Client: The target is an Ig-like domain-containing protein: MMQQDQDPRFALIEISAQSWAIHDLHYPDGDHRRVVCRIYADTPADVEVLWLRDLPLALRYPAVDDVLESVRQFQNASRATRPIPIPHRPPPSVRRREGR

The starting design is a 94-residue minibinder: HNYYSRGEVEEMLRRIQQAIEDYLALLSRYRVTGEEPFEVLESMADVVHELKKGIRRSETDEVYLEPSVIHNFYLSMERASRIARRRRRAARRQ

Modelled complex:
Amino acid sequence: MMQQDQDPRFALIEISAQSWAIHDLHYPDGDHRRVVCRIYADTPADVEVLWLRDLPLALRYPAVDDVLESVRQFQNASRATRPIPIPHRPPPSVRRREGR
Amino acid sequence: HNYYSRGEVEEMLRRIQQAIEDYLALLSRYRVTGEEPFEVLESMADVVHELKKGIRRSETDEVYLEPSVIHNFYLSMERASRIARRRRRAARRQ
Repeated sequence: MMQQDQDPRFALIEISAQSWAIHDLHYPDGDHRRVVCRIYADTPADVEVLWLRDLPLALRYPAVDDVLESVRQFQNASRATRPIPIPHRPPPSVRRREGR
Repeated sequence: HNYYSRGEVEEMLRRIQQAIEDYLALLSRYRVTGEEPFEVLESMADVVHELKKGIRRSETDEVYLEPSVIHNFYLSMERASRIARRRRRAARRQ
């Protein structure tokens, strides 16, 4: 697993051989909002995610990298959404939401 | 020895999931920071995982849980409760 170097908001942190966390680097160490989720690989088929932030994302993924990509895609979609009031401009359709 | 009914483990799971939600709300409300509050949150998350794993691996109404899972269930919830009490008390002085 590699963290992108240029502007990584989210980092994948290995806790053990079978567990990880995703940290939101917008928040400093010691801020509970920094921890987005814990990830566990206790089966060979997939990983289980415990979300510690209220995100409408899946609870199981094929691999740890898919969890990180899902978080990044969700964040990018949220940033593309305009605030209130919204003109009749359609939502940004070029960014897909994670399938849930 | 360390076998529990599925209903008992599901109740433990419900309790600690609710405790995590309450704890996160408290950490946010009082802007709690520090290493210990973070470690407690992660320990509760690990317990949730172990309870779910126990349920998933069971083929019967009996669920096996390592003694450490039970210990950490009570310990993490007690630590979270203690942190919550300290922060509520500290906030009353501000």

How does it sit on the target?

Consultant: The structures are computed, as is every judgment that a swap helps, harms or preserves binding; nothing is measured. Binder helix 2 makes most of the contacts. Its E42 and D46 form salt bridges with target R38, while A45, D46 and H49 meet target Y40. Its F38, L41 and V48 rest on target V35, L52 and L50, respectively, and its K52 and R56 pair with target E48. Outside that helix, binder L27 and G34 reach target H32 and G30.

Client: The first candidate has A45M and R56D. Binder A45 makes a backbone hydrogen bond to target Y40, and R56 pairs with target D42 and E48, close to R60.

Consultant: Predicted binding is about the same, so the start stays. Binder M45 lies against target R38 and L52, while D56 only grazes target R60. Added packing may offset the lost salt bridges.

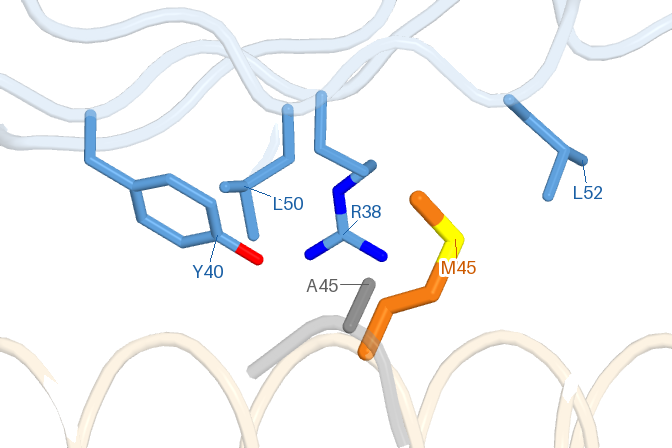
A45M is shown with target R38, Y40, L50 and L52, with the old side chain gray, the new one orange and target residues blue. Each close-up shows one of several predicted models, with close polar atoms joined by dashes; the description keeps to bonds found in a majority of the models.

Client: What about L27N and G34Y? L27, in helix 1, leans on target H32, and loop residue G34 shares a backbone hydrogen bond with target G30.

Consultant: There is little predicted change, and neither swap is kept. Binder N27 still meets target H32, but Y34 has no lasting contact. Hydrogen bonds rearrange elsewhere, perhaps compensating.

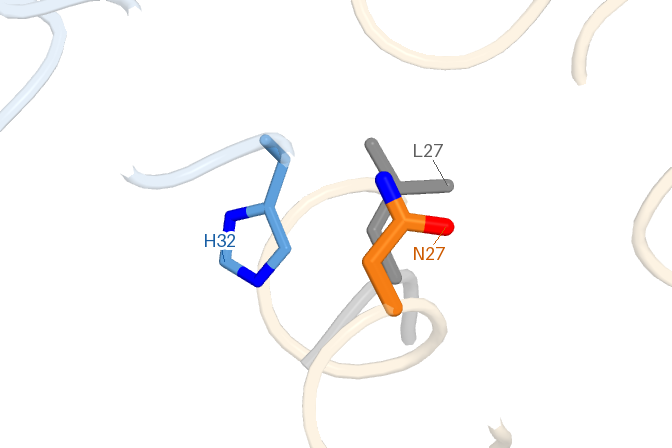
L27N is shown beside target H32.

Client: And A45L with R82E? A45 has that bond to target Y40, while R82, in helix 3, has no stable contact.

Consultant: Predicted binding is stronger, making this the best design so far. The binder shifts, with L45 against target R38 and L52, T33 against target G30, and K52 against target L50. E82 remains unengaged, so leucine's larger nonpolar surface is the likelier cause, though neither swap is tested alone.

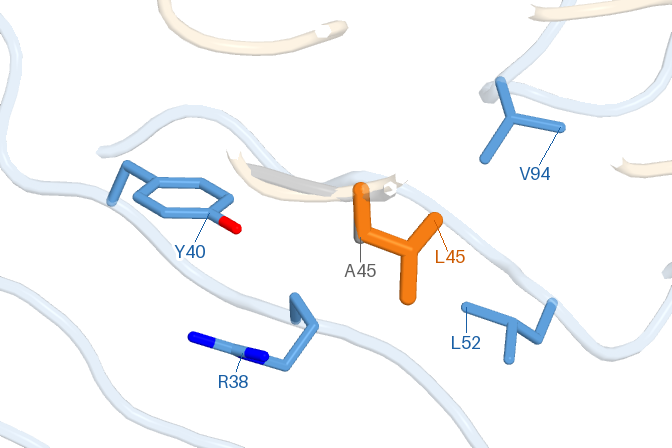
A45L is shown near target R38, Y40 and L52, with the old binder laid onto the new pose.

Client: How do E10R and Q17E fare? Neither helix 1 residue holds a target contact.

Consultant: They leave predicted binding essentially unchanged and are dropped. The new residues also lack contacts, probably explaining why their charges matter little.

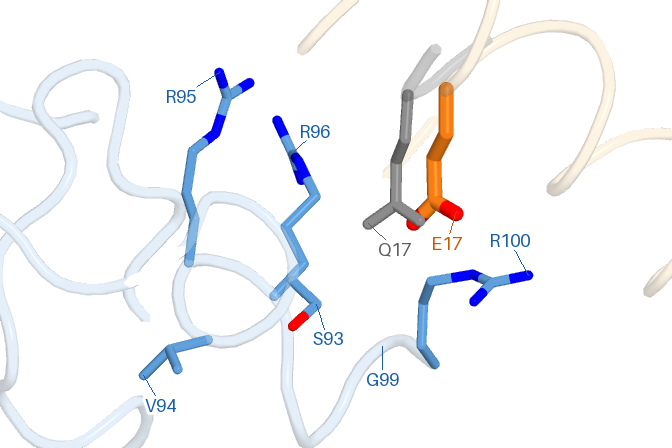
Q17E is shown with target V94, R95 and R96.

Client: Take Q18E, E42W and L45Q. Binder Q18 brushes target R95, E42 pairs with target R38, and L45 rests on target R38 and L52.

Consultant: That is a predicted loss, so none carries forward. Binder E18 loses contact, W42 lies on target I15, and Q45 keeps leucine's neighbors. A polar amide may suit that patch poorly, but the bulky tryptophan or added glutamate could also contribute.

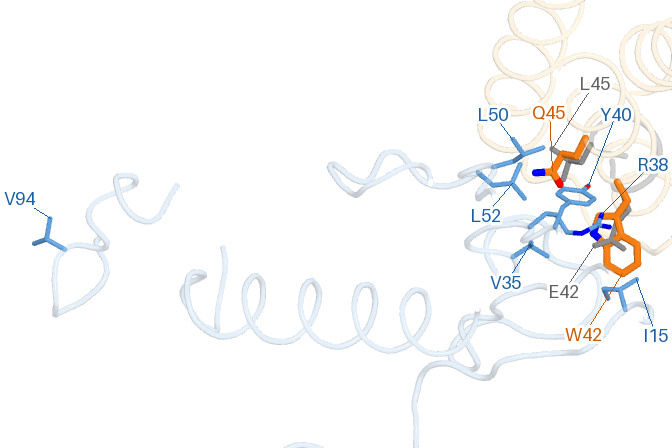
L45Q and E42W are shown with target I15, R38, Y40 and L52.

Client: What happens with Q18R and E21R? Both original residues lightly touch target R95.

Consultant: Predicted binding holds level, and the best design so far stands. The pose shifts and binder K53 meets target D42, but neither arginine finds a partner. Those light touches seem dispensable.

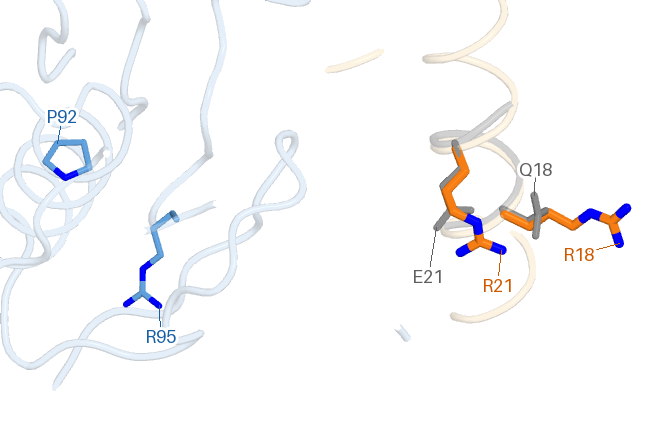
E21R and Q18R are shown with target P92 and R95.

Client: Next come E10D and R56E. Binder E10 has no steady partner, and R56 bridges to target D42 and E48.

Consultant: The pair is predicted to weaken binding and is set aside. Binder E56 gains a salt bridge with target R60 but sits near the acidic target D42 and E48, so repulsion is plausible. The earlier R56D may have escaped a net penalty through its shorter reach or the accompanying A45M.

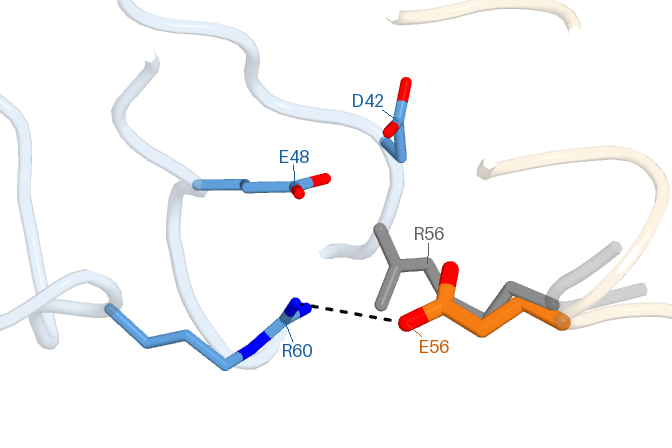
R56E is shown among target D42, E48 and R60.

Client: What about F38L alone? That phenylalanine rests on target V35.

Consultant: It brings a large predicted gain and becomes the best design so far. Binder L38 lightly touches target G30, H32 and V35. L45 gains a backbone hydrogen bond to target Y40, while binder T33 leaves target G30. The smaller side chain may let helix 2 seat better, since its own contacts hardly explain the gain.

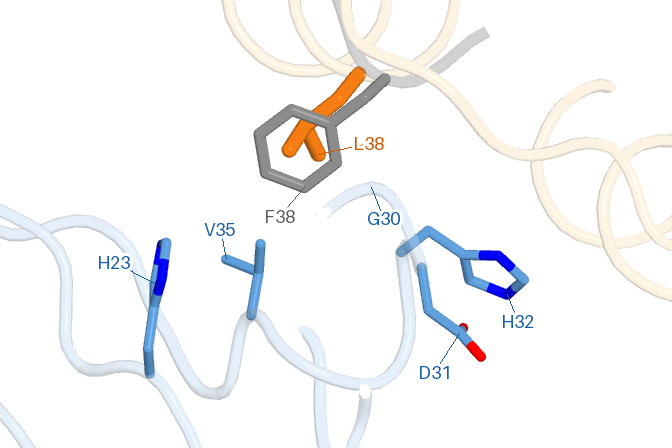
F38L is shown with target G30, H32 and V35.

Client: And E42G, F73Y and R87A? Binder E42 lies against target R38 in a salt bridge; the other two, in helix 3, have no regular contacts.

Consultant: Together they are predicted to improve binding, and all three are kept. Binder G42 just skims target R38 and Y40, while Y73 and A87 remain unengaged. Removing a long side chain might ease crowding, but the contacts don't settle the cause or which swap matters.

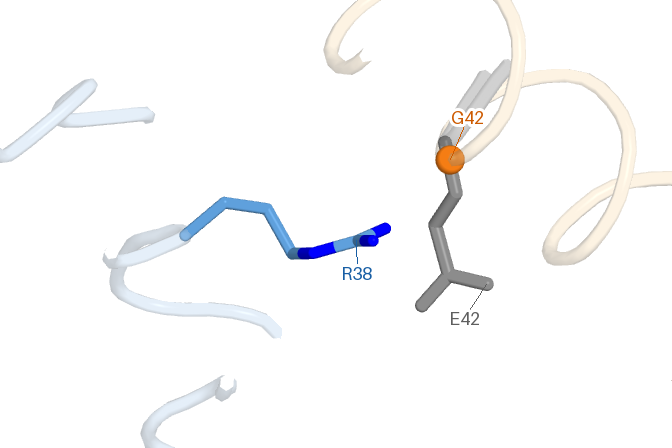
E42G is shown beside target R38.

Client: Consider L45R, D46G and R56K. Binder L45 contacts target R38, Y40, L50 and L52. D46 bonds with target R38 and Y40, and R56 with target D42 and E48.

Consultant: Predicted binding is far weaker, so the candidate is dropped. No reliable pose emerges from which to read contacts. Placing a positive charge near target R38 while removing its acidic partner could be responsible.

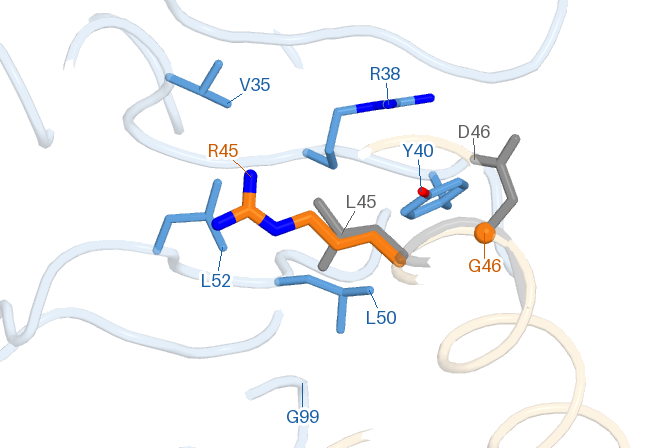
L45R and D46G are laid onto the earlier design's pose, near target R38, Y40, L50 and L52.

Client: How about G42D with K52I? Binder G42 skims target R38 and Y40, and K52 lies on target L50.

Consultant: These are predicted to impair binding, and neither stays. Binder D42 restores a salt bridge to target R38, but I52 only grazes target E48 and L50, and binder H49 loses its packing against target E48. Lost packing may outweigh the bridge, or aspartate may itself fit poorly.

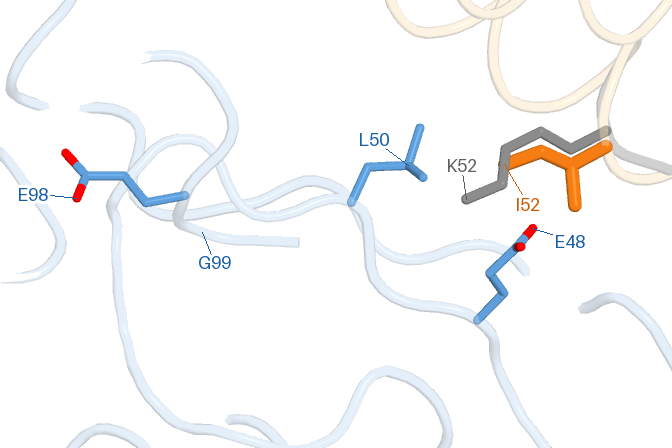
K52I is shown with target E48 and L50.

Client: What does L45K do alone? The leucine sits against target R38, L50 and L52, with a backbone bond to target Y40.

Consultant: It causes a large predicted loss, so leucine stays. There is no dependable pose. As with arginine, a positive charge probably fits badly between the target's leucines and its R38, and here one swap suffices.

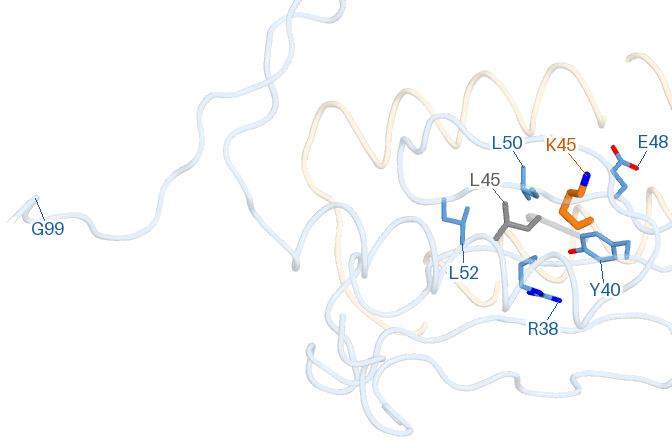
L45K is shown with target R38, Y40, L50 and L52.

Client: And G42S, at the glycine that skims target R38 and Y40?

Consultant: Predicted binding hardly moves, and glycine is retained. Binder S42 hydrogen-bonds to target R38, suggesting there is room for a small side chain. Binder H49 again loses its packing against target E48, so that loss alone is unlikely to explain the G42D and K52I result.

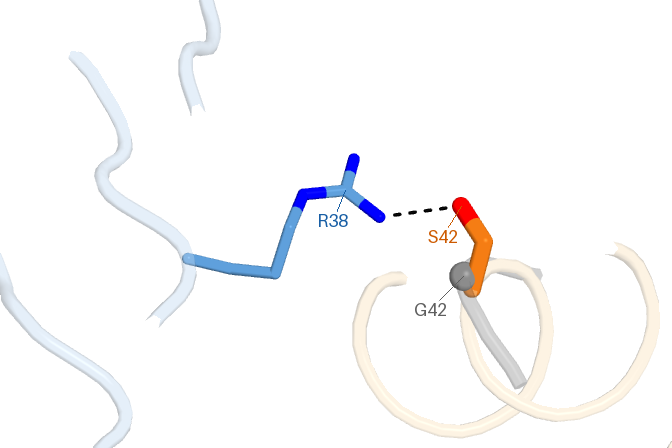
G42S is shown beside target R38.

Client: What of Q17D and S28Y in helix 1? Q17 has no stable contact, and S28 hydrogen-bonds to target H32.

Consultant: The prediction is roughly a tie, so neither is adopted. In a shifted pose, binder D17 brushes target R95 and Y28 rests on target R33, possibly making up for the hydrogen bond.

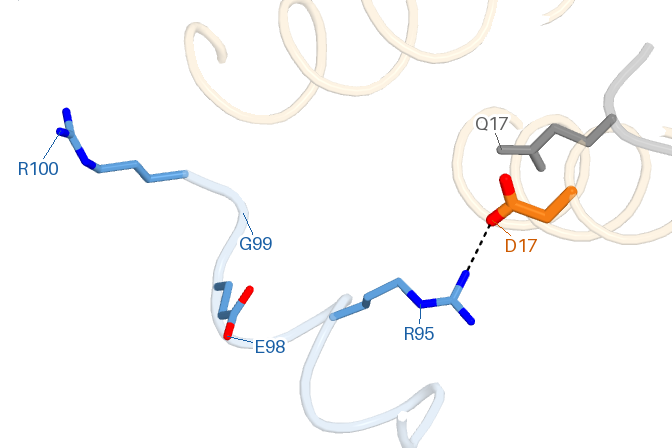
Q17D is shown with target R95, E98 and R100.

Client: How does V48I fare? That valine presses against target L50.

Consultant: Predicted binding is similar, and valine stays. Isoleucine meets the same leucine, and its extra carbon apparently adds little.

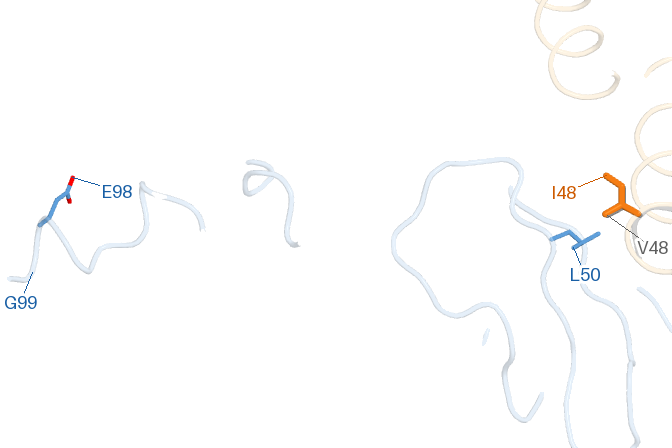
V48I is shown with target L50, E98 and G99.

Client: And Y23F, E39D and V48T? Of these binder residues, only V48 has a steady contact, with target L50.

Consultant: No clear gain or loss is predicted, and none is kept. F23 and D39 remain unengaged, while T48 still meets target L50, probably because threonine shares valine's branched shape.

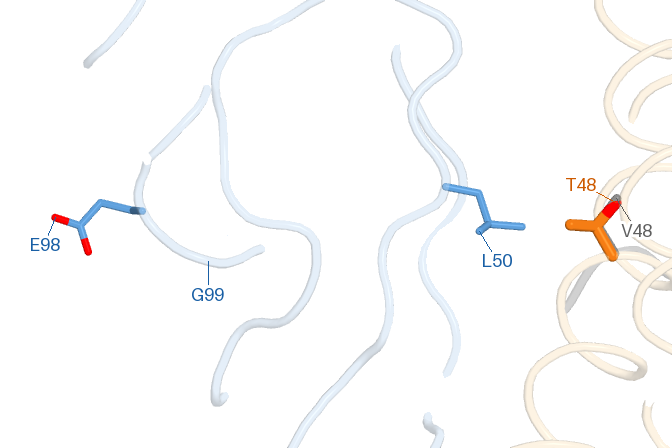
V48T is shown with target L50, E98 and G99.

Client: Which design ranks best overall?

Consultant: The one carrying F38L, E42G, A45L, F73Y, R82E and R87A. Its predicted binding is far stronger than the start's, and its interface is modelled with confidence: HNYYSRGEVEEMLRRIQQAIEDYLALLSRYRVTGEEPLEVLGSMLDVVHELKKGIRRSETDEVYLEPSVIHNYYLSMERASEIARRARRAARRQ

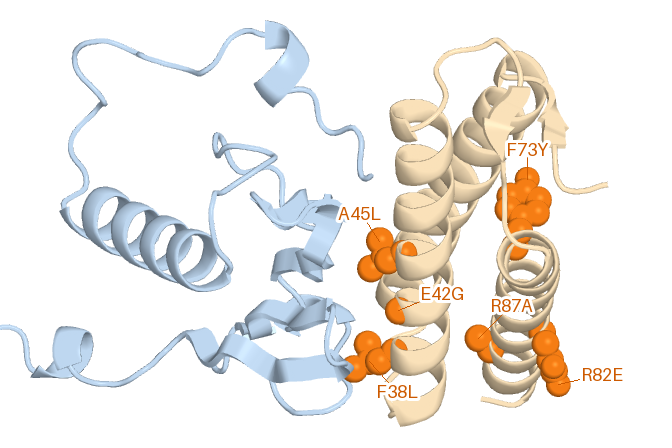
The whole final complex is shown with the target pale blue, the binder pale orange and side chains that differ from the start as orange spheres.

Client: So what does this target want from a binder?

Consultant: The predictions favor a helix laid across target R38, Y40, L50 and L52, with leucine at binder position 45 and leucine over phenylalanine at 38. Glycine or serine suits binder position 42, while 48 accepts valine, isoleucine or threonine.

The favored design also keeps D46 against target R38 and Y40, H49 against target Y40 and E48, K52 on target L50, and R56 by target D42 and E48, though none is tested alone. Binder L24, L27 and S28 add contacts with target H32.

The predictions most clearly disfavor positive charge at binder position 45. Less certainly, because the swaps come in groups, they argue against glutamine at 45, tryptophan or aspartate at 42, glycine at 46, isoleucine at 52 and glutamate at 56.